# Mutations in a nanobody directed at a bacterial glutaredoxin

Target, bacterial glutaredoxin: MPQIEIYTQPGCPYCIRAVGLLESKKVDFKEINAPRGTKEREESIERSGGRTTVPQVFVDGQLIGGCDDLMALERQGQLDAKLGLG

Starting binder, a nanobody (VHH): ELQLVESGGGLVQAGGSLTVSCAASGRPLSEYLMAWSRQAPGKERELVAGILRSGRTFYADTVKGRFTISRDNAKNTLYLQMNSLKPEDTAMYYCAAKDEYSTDPRGKWEYWGQGTQVTVSG

Structure prediction before any mutation:
Amino acid sequence: MPQIEIYTQPGCPYCIRAVGLLESKKVDFKEINAPRGTKEREESIERSGGRTTVPQVFVDGQLIGGCDDLMALERQGQLDAKLGLG
Amino acid sequence: ELQLVESGGGLVQAGGSLTVSCAASGRPLSEYLMAWSRQAPGKERELVAGILRSGRTFYADTVKGRFTISRDNAKNTLYLQMNSLKPEDTAMYYCAAKDEYSTDPRGKWEYWGQGTQVTVSG
Repeated sequence: MPQIEIYTQPGCPYCIRAVGLLESKKVDFKEINAPRGTKEREESIERSGGRTTVPQVFVDGQLIGGCDDLMALERQGQLDAKLGLG
Repeated sequence: ELQLVESGGGLVQAGGSLTVSCAASGRPLSEYLMAWSRQAPGKERELVAGILRSGRTFYADTVKGRFTISRDNAKNTLYLQMNSLKPEDTAMYYCAAKDEYSTDPRGKWEYWGQGTQVTVSG
């Protein structure tokens, strides 16, 4: 099973969309609450190589991207492969 | 207005070391997420190392363990110490800055220096 992590913050519409897409794929994932000024936001910035926005999604430690990136992968038929679903 | 000027580039043999510097003026660099990026001919820029306002650092996998980013807030200067240099590290090295809480979804860096050339012969 792949290790899927998503950094989010409260009240974030892009986070809601990204989480919804992951839920629709029926994958287990860890949602990490990362509001501005927290250690978790610093982790998201660090792990993404400087991206300052949320959401940011990681699979087995590898950055997949934010909401727009996930949606693009889904439209291209590539998201399932990135999530380890084949 | 923040201005960034890099220096310290040059020619170095593979396995060697070099430090590049980025002098900031107009604003304290401690107010920004600061980074070094590099661009080799015909390639896209890639982020090499960053330092958050808190001082926490991060690195591209290709340079982890070999490069160290640091800053001196009193001198308003950012540094990149590069050890164990390889020919593939040859690039123009750029200092960059942005608001750590920027909401730009494209991830655009707001300020850039002109770059300093590092050439590793091997």

The site comprised a target helix bearing Glu42, Ile45 and Glu46, flanked by loops containing Arg36 and Gly37 on one side and Gly49 to Thr53 on the other. The binder's CDR2 lay mainly along the helix, while CDR3 reached both loops. Residues are numbered sequentially along each chain, without an antibody numbering scheme. All structures and effects were predicted, and none was measured. Each variant was made from the running best and compared with it.

## F58E

The modeled complex suggested that F58E greatly loosened binding to the target. In CDR2, Phe58 had rested against target Glu46, Gly49 and Gly50, whereas the variant could not be placed reliably. The mutation probably both removed a flat surface suited to the glycine backbone and brought a negative charge beside an acidic helix. The starting design was retained.

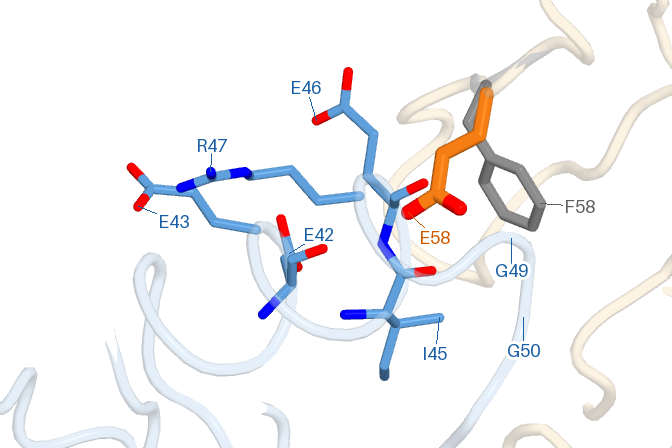
F58E laid onto the earlier pose near target Glu46, Gly49 and Gly50, with the old side chain gray, the new one orange and target residues blue. Only one of the repeated predictions is pictured each time, with dashes for its possible hydrogen bonds; only those that persist from model to model count as bonds in the text.

## L52H

The predicted outcome of L52H was a more stable complex. Like the leucine before it, His52 in CDR2 lay against target Glu42 and Ile45, but it also formed a hydrogen bond to target Glu46. This polar contact may have outweighed the loss of packing between binder Phe58 and target Gly49 and Gly50. L52H was carried forward.

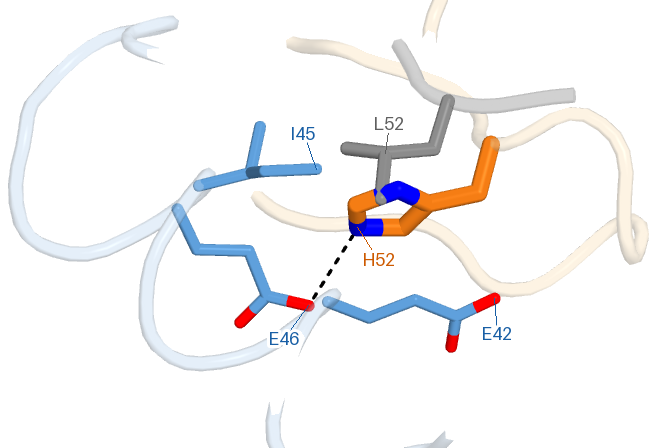
L52H beside target Glu42, Ile45 and Glu46.

## E100Y

Relative to the running best, E100Y sharply reduced predicted binding. Glu100 in CDR3 had touched target Ile45 while lying close to the like charge of target Glu42. Although tyrosine removed that apparent repulsion, no dependable binding arrangement emerged. The position may depend on the particular size and polarity of glutamate. The mutation was discarded.

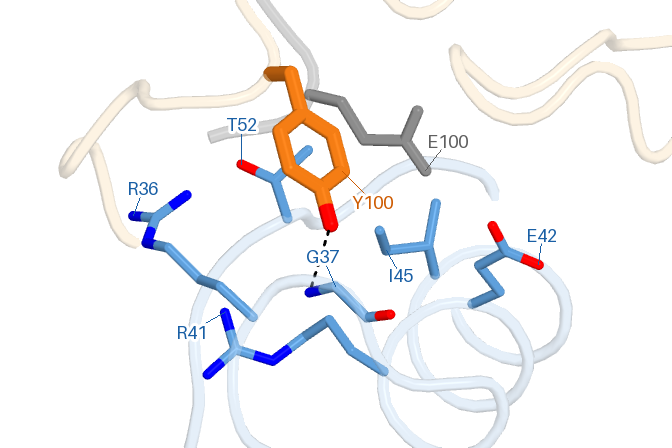
E100Y among target Arg36, Glu42, Ile45 and Thr52.

## Y101E

The model suggested that Y101E left affinity lower than before. Both residues at this CDR3 position lay against target Arg36 and made a backbone hydrogen bond to it, and binder Arg56 gained contact with target Glu42. The contacts therefore did not explain the decline. Glutamate formed no salt bridge with the target arginine, and an aromatic ring may offer it a better surface. Tyr101 was kept.

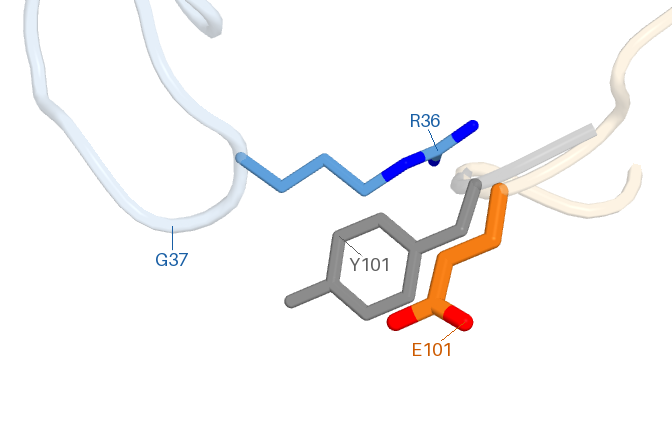
Y101E beside target Arg36 and Gly37.

## Y101F

Carrying Y101F, the binder was expected to attach with about equal firmness. Phe101 still leaned on target Arg36, although the backbone hydrogen bond disappeared, as did a contact between binder Leu47 and target Gly49. In this background the ring appeared to matter more than its hydroxyl. The running best was unchanged.

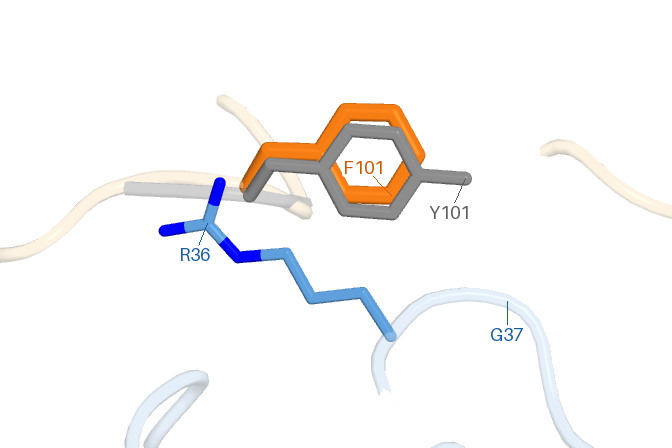
Y101F beside target Arg36 and Gly37.

## G107N

The modeled complex suggested that G107N tightened binding compared with the running best. Gly107 in CDR3 had only grazed target Gly50 and Arg51. Asn107 settled against target Arg51 and hydrogen-bonded to the backbone of target Thr52 and Thr53, as well as to the Thr53 side chain. An amide can both donate and accept hydrogen bonds, which probably suited this exposed loop. Binder Leu47 lost its contact with target Gly49. G107N was carried forward alongside L52H.

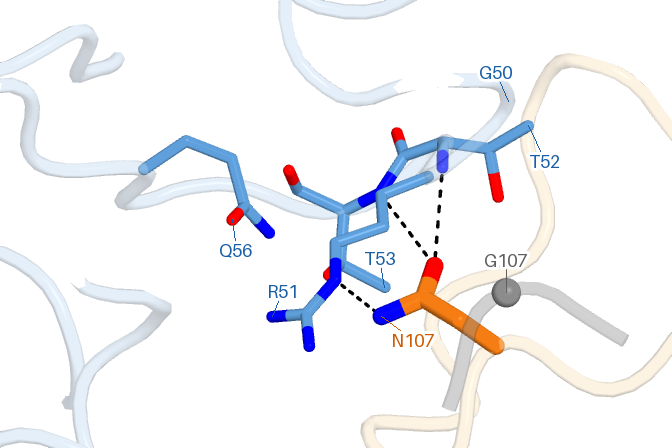
G107N with target Arg51, Thr52 and Thr53.

## K98Q

The computed outcome of K98Q was a much less stable complex. Gln98 in CDR3 preserved the lysine's hydrogen bond to the target Gly50 backbone and its contact with target Thr52. However, binder Ser102 lost its backbone hydrogen bond to that threonine. The charge or reach of lysine may have helped to position CDR3, although the contact change was modest for so large an effect. Lys98 was retained.

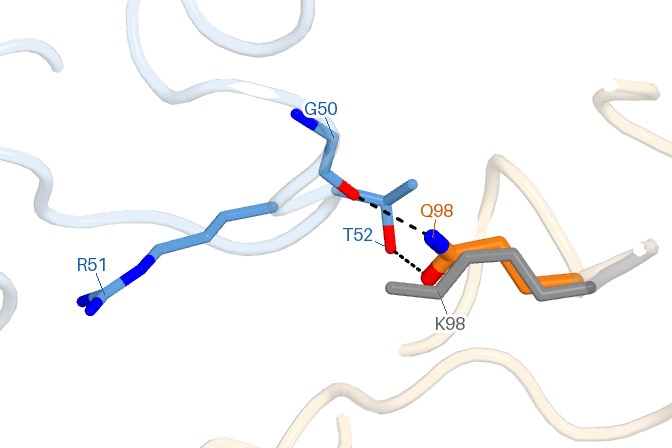
K98Q with target Gly50, Arg51 and Thr52.

## H52L+R53I

H52L+R53I did essentially nothing to predicted binding. Restoring Leu52 in CDR2 removed the hydrogen bond to target Glu46 but kept the packing against target Glu42 and Ile45. Neither arginine nor isoleucine at binder position 53 engaged the target consistently. Elsewhere, binder Phe58 regained target Gly49 and Gly50, binder Arg56 gained packing with target Glu42, and binder Asn107 lost its bond to the target Thr53 backbone. These changes may have canceled out, and the pair was not adopted.

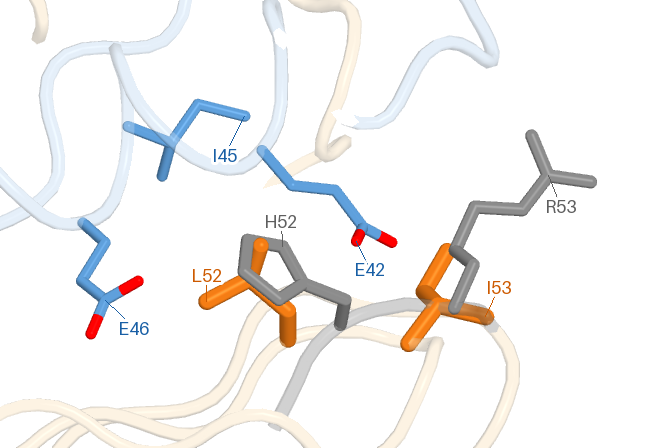
H52L+R53I near target Glu42, Ile45 and Glu46.

## F58Y+E100L

The model suggested that F58Y+E100L left affinity far lower than before. Binder Phe58 had contacted target Glu46, and binder Glu100 target Ile45, but the variant had no well-defined position on the target. Leucine might seem a natural partner for isoleucine, yet the result resembled that of E100Y. The added hydroxyl at binder position 58 could also have contributed. Neither mutation was kept.

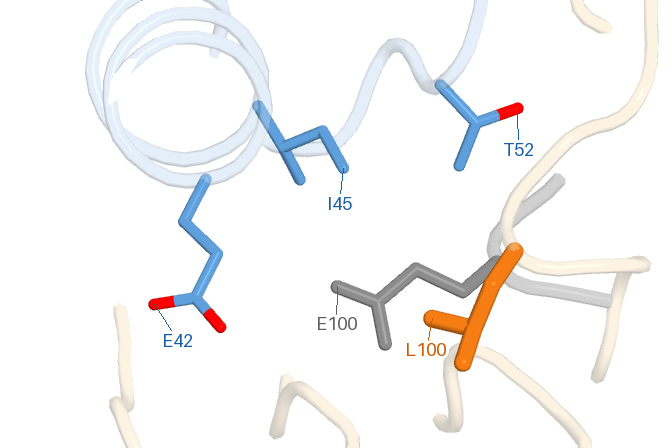
E100L, from F58Y+E100L, near target Glu42, Ile45 and Thr52.

## R53I

With R53I alone, the binder was predicted to attach about as firmly as the running best. This CDR2 position made no lasting target contact before or after, consistent with its tolerance of a very different side chain. The result also implied that H52L had been roughly neutral in the earlier pair. Arg53 was retained.

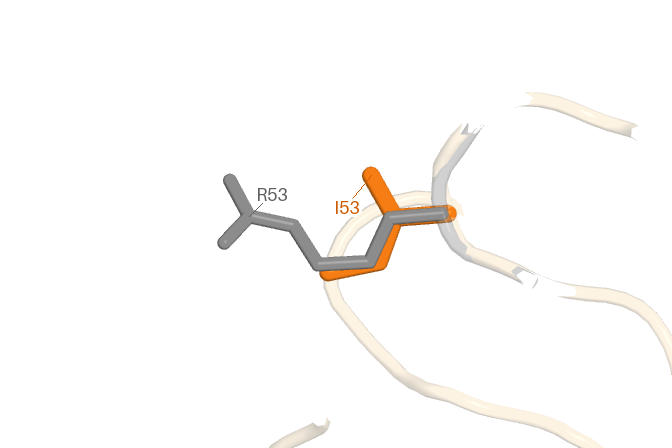
R53I, with no target residue near enough to be drawn.

## R56K

The modeled complex suggested that R56K did not appreciably change binding. In the running best, Arg56 of CDR2 formed a salt bridge with target Glu42. Lys56 paired with target Glu46 instead, and binder Leu33 gained contact with target Ile45. Either positive side chain apparently complemented the acidic helix. The mutation was not carried forward.

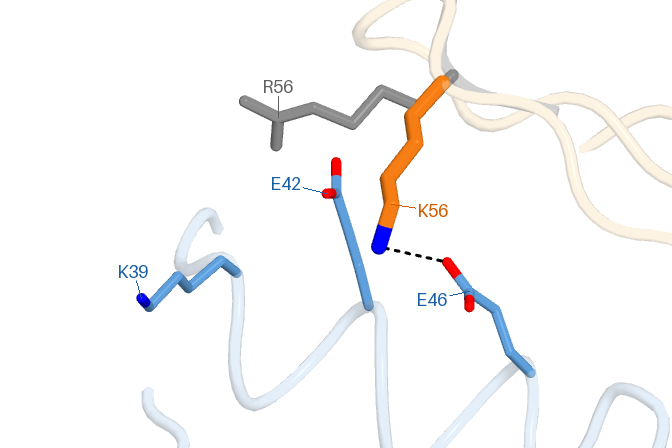
R56K with target Lys39, Glu42 and Glu46.

## H52F+E100I

The predicted outcome of H52F+E100I was strong destabilization of the complex. Binder His52 and Glu100 had both touched target Ile45, and the histidine had hydrogen-bonded to target Glu46. With hydrophobic residues at both positions, the binder could not be located with confidence. Losing Glu100 was a plausible cause, but an effect of Phe52 could not be separated from it. The pair was discarded.

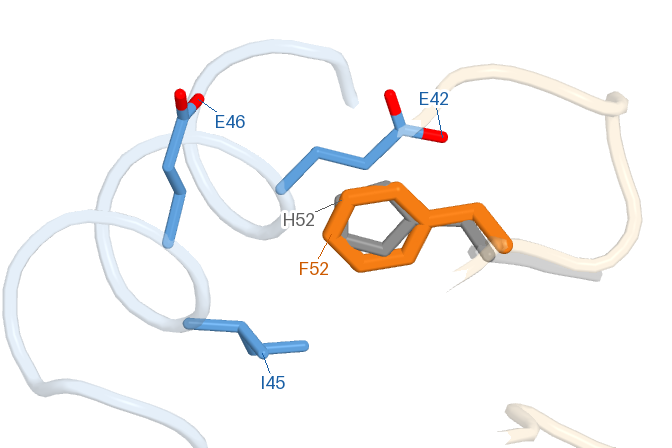
H52F, from H52F+E100I, beside target Glu42, Ile45 and Glu46.

## H52L+K108R

Relative to the running best, H52L+K108R improved predicted binding. Leu52 gave up the hydrogen bond to target Glu46 while staying against target Glu42 and Ile45. Binder Phe58 recovered target Gly49 and Gly50, and binder Tyr101 gained a hydrogen bond to the target Gly37 backbone. Position 108 in CDR3 had no persistent target contact as lysine or arginine. Because H52L had earlier appeared neutral, an indirect effect of Arg108 on the loop was possible, but K108R was not tested alone. Both mutations were carried forward.

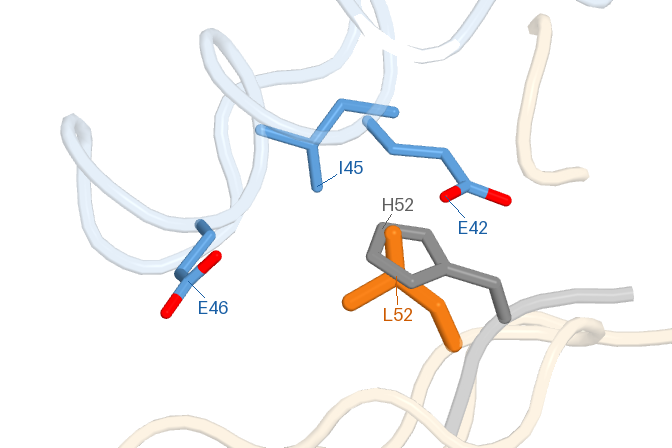
H52L, from H52L+K108R, beside target Glu42, Ile45 and Glu46.

## L52G

The model suggested that L52G lowered affinity for the target. Leu52 had covered target Glu42 and Ile45, whereas glycine maintained no contact. This part of CDR2 seemed to need enough bulk to reach the helix, which both leucine and histidine supplied. Leu52 was kept.

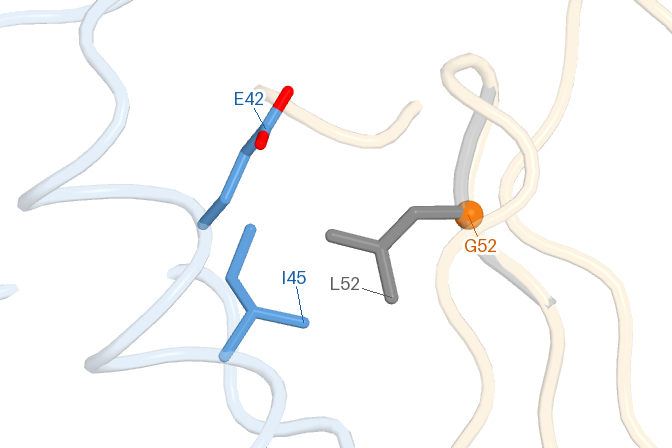
L52G beside target Glu42 and Ile45.

## L33Y+K98N

Carrying L33Y+K98N, the binder was expected to attach much less firmly. Leu33 in CDR1 had only brushed the target, whereas Tyr33 pressed against target Glu42 and Ile45. Asn98 still touched target Thr52 but lacked the hydrogen bond to the target Gly50 backbone.

The binder also shifted. Its Leu47 met target Gly50, its Ser54 gained a backbone hydrogen bond to target Glu42, and its Glu100 bonded to the target Gly37 backbone while leaving target Ile45. The salt bridge from binder Arg56 to target Glu42 and the backbone bond from binder Tyr101 to target Arg36 were lost. The result agreed with a need for Lys98, although the larger Tyr33 could also have displaced the binder. Neither mutation was adopted.

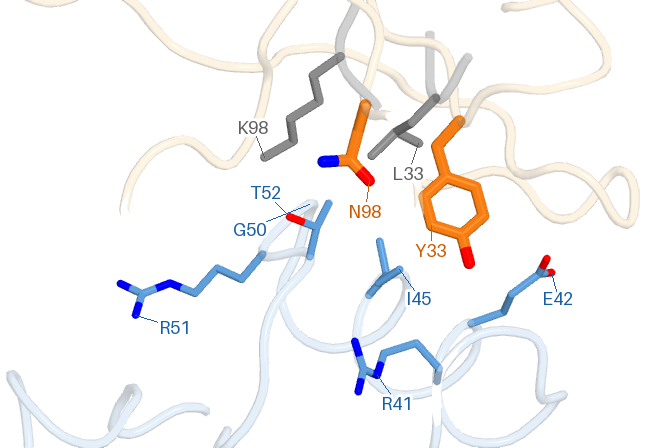
L33Y+K98N with target Glu42, Ile45, Gly50 and Thr52.

## E100D

The modeled complex suggested that E100D greatly loosened binding. Aspartate kept the negative charge but was shorter by a methylene group. Where Glu100 had rested on target Ile45, Asp100 only skimmed that residue and target Thr52. Charge alone was therefore insufficient, and reach probably mattered too. Glu100 was retained.

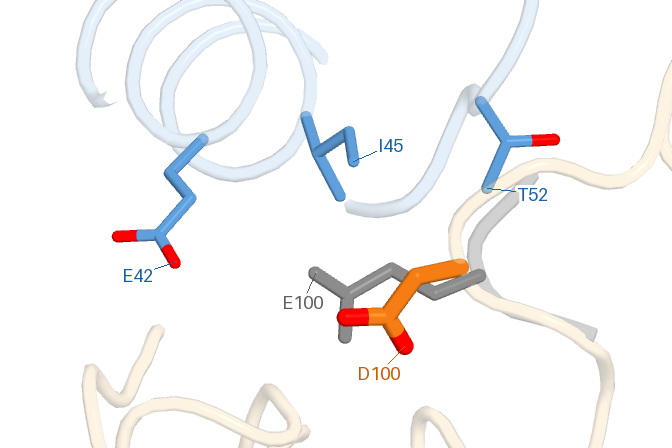
E100D near target Glu42, Ile45 and Thr52.

## Y101F+D104E

The computed outcome of Y101F+D104E was a less stable complex. Phe101 lay against target Arg36 and Gly37 but lost the hydrogen bonds that tyrosine had made to them. Position 104, also in CDR3, had only marginal contact with target Thr53 as either acid. The bond to target Gly37 had been absent when Y101F alone proved neutral, so the hydroxyl may have mattered more here, although D104E could also have been responsible. The pair was discarded.

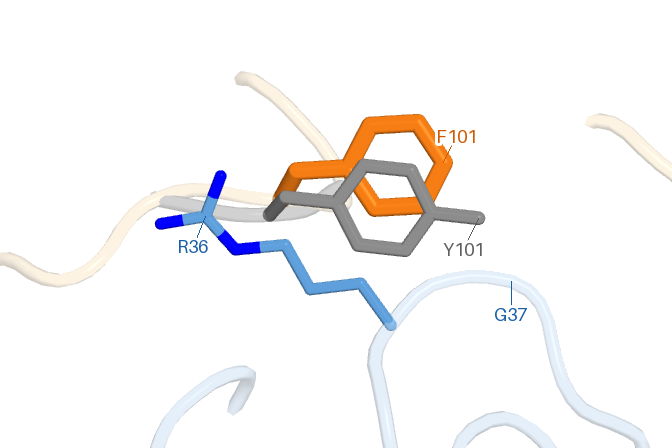
Y101F, from Y101F+D104E, beside target Arg36 and Gly37.

## The final design and the preferences of the site

Overall best design: ELQLVESGGGLVQAGGSLTVSCAASGRPLSEYLMAWSRQAPGKERELVAGILRSGRTFYADTVKGRFTISRDNAKNTLYLQMNSLKPEDTAMYYCAAKDEYSTDPRNRWEYWGQGTQVTVSG

This design came from the H52L+K108R variant. Because position 52 had returned to leucine, it differed from the start only by G107N+K108R. Its predicted binding was far better than that of the starting design, and its interface was modeled with confidence.

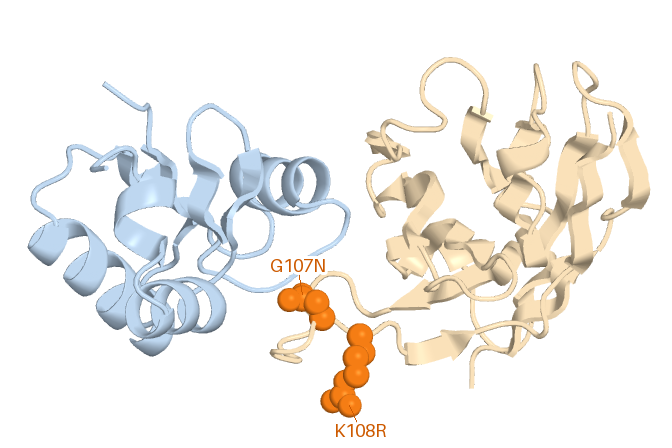
The final complex, with the target pale blue, the binder pale orange and the side chains of G107N+K108R as orange spheres.

Along the target helix, the predictions favored packing combined with a complementary charge. Binder position 52 called for a substantial side chain, leucine or histidine, against target Glu42 and Ile45, and position 56 accepted arginine or lysine facing the glutamates. Binder Phe58 covered target Glu46 and the nearby glycines. Binder Ser54 hydrogen-bonded to target Glu42 but was never varied.

At the target loops, the predictions favored hydrogen bonds to exposed backbone, from binder Asn107 to target Thr52 and Thr53 and from binder Lys98 to target Gly50. They also favored an aromatic residue at binder position 101 against target Arg36, with tyrosine the safer choice. Binder Arg108 belonged to the best design but had no direct role at the interface.

The predictions argued against glutamate at binder positions 58 and 101, glycine at 52, and neutral amides at 98. Every variant that replaced binder Glu100 also fared far worse, so its closeness to a like charge on the target was not sufficient reason to change it.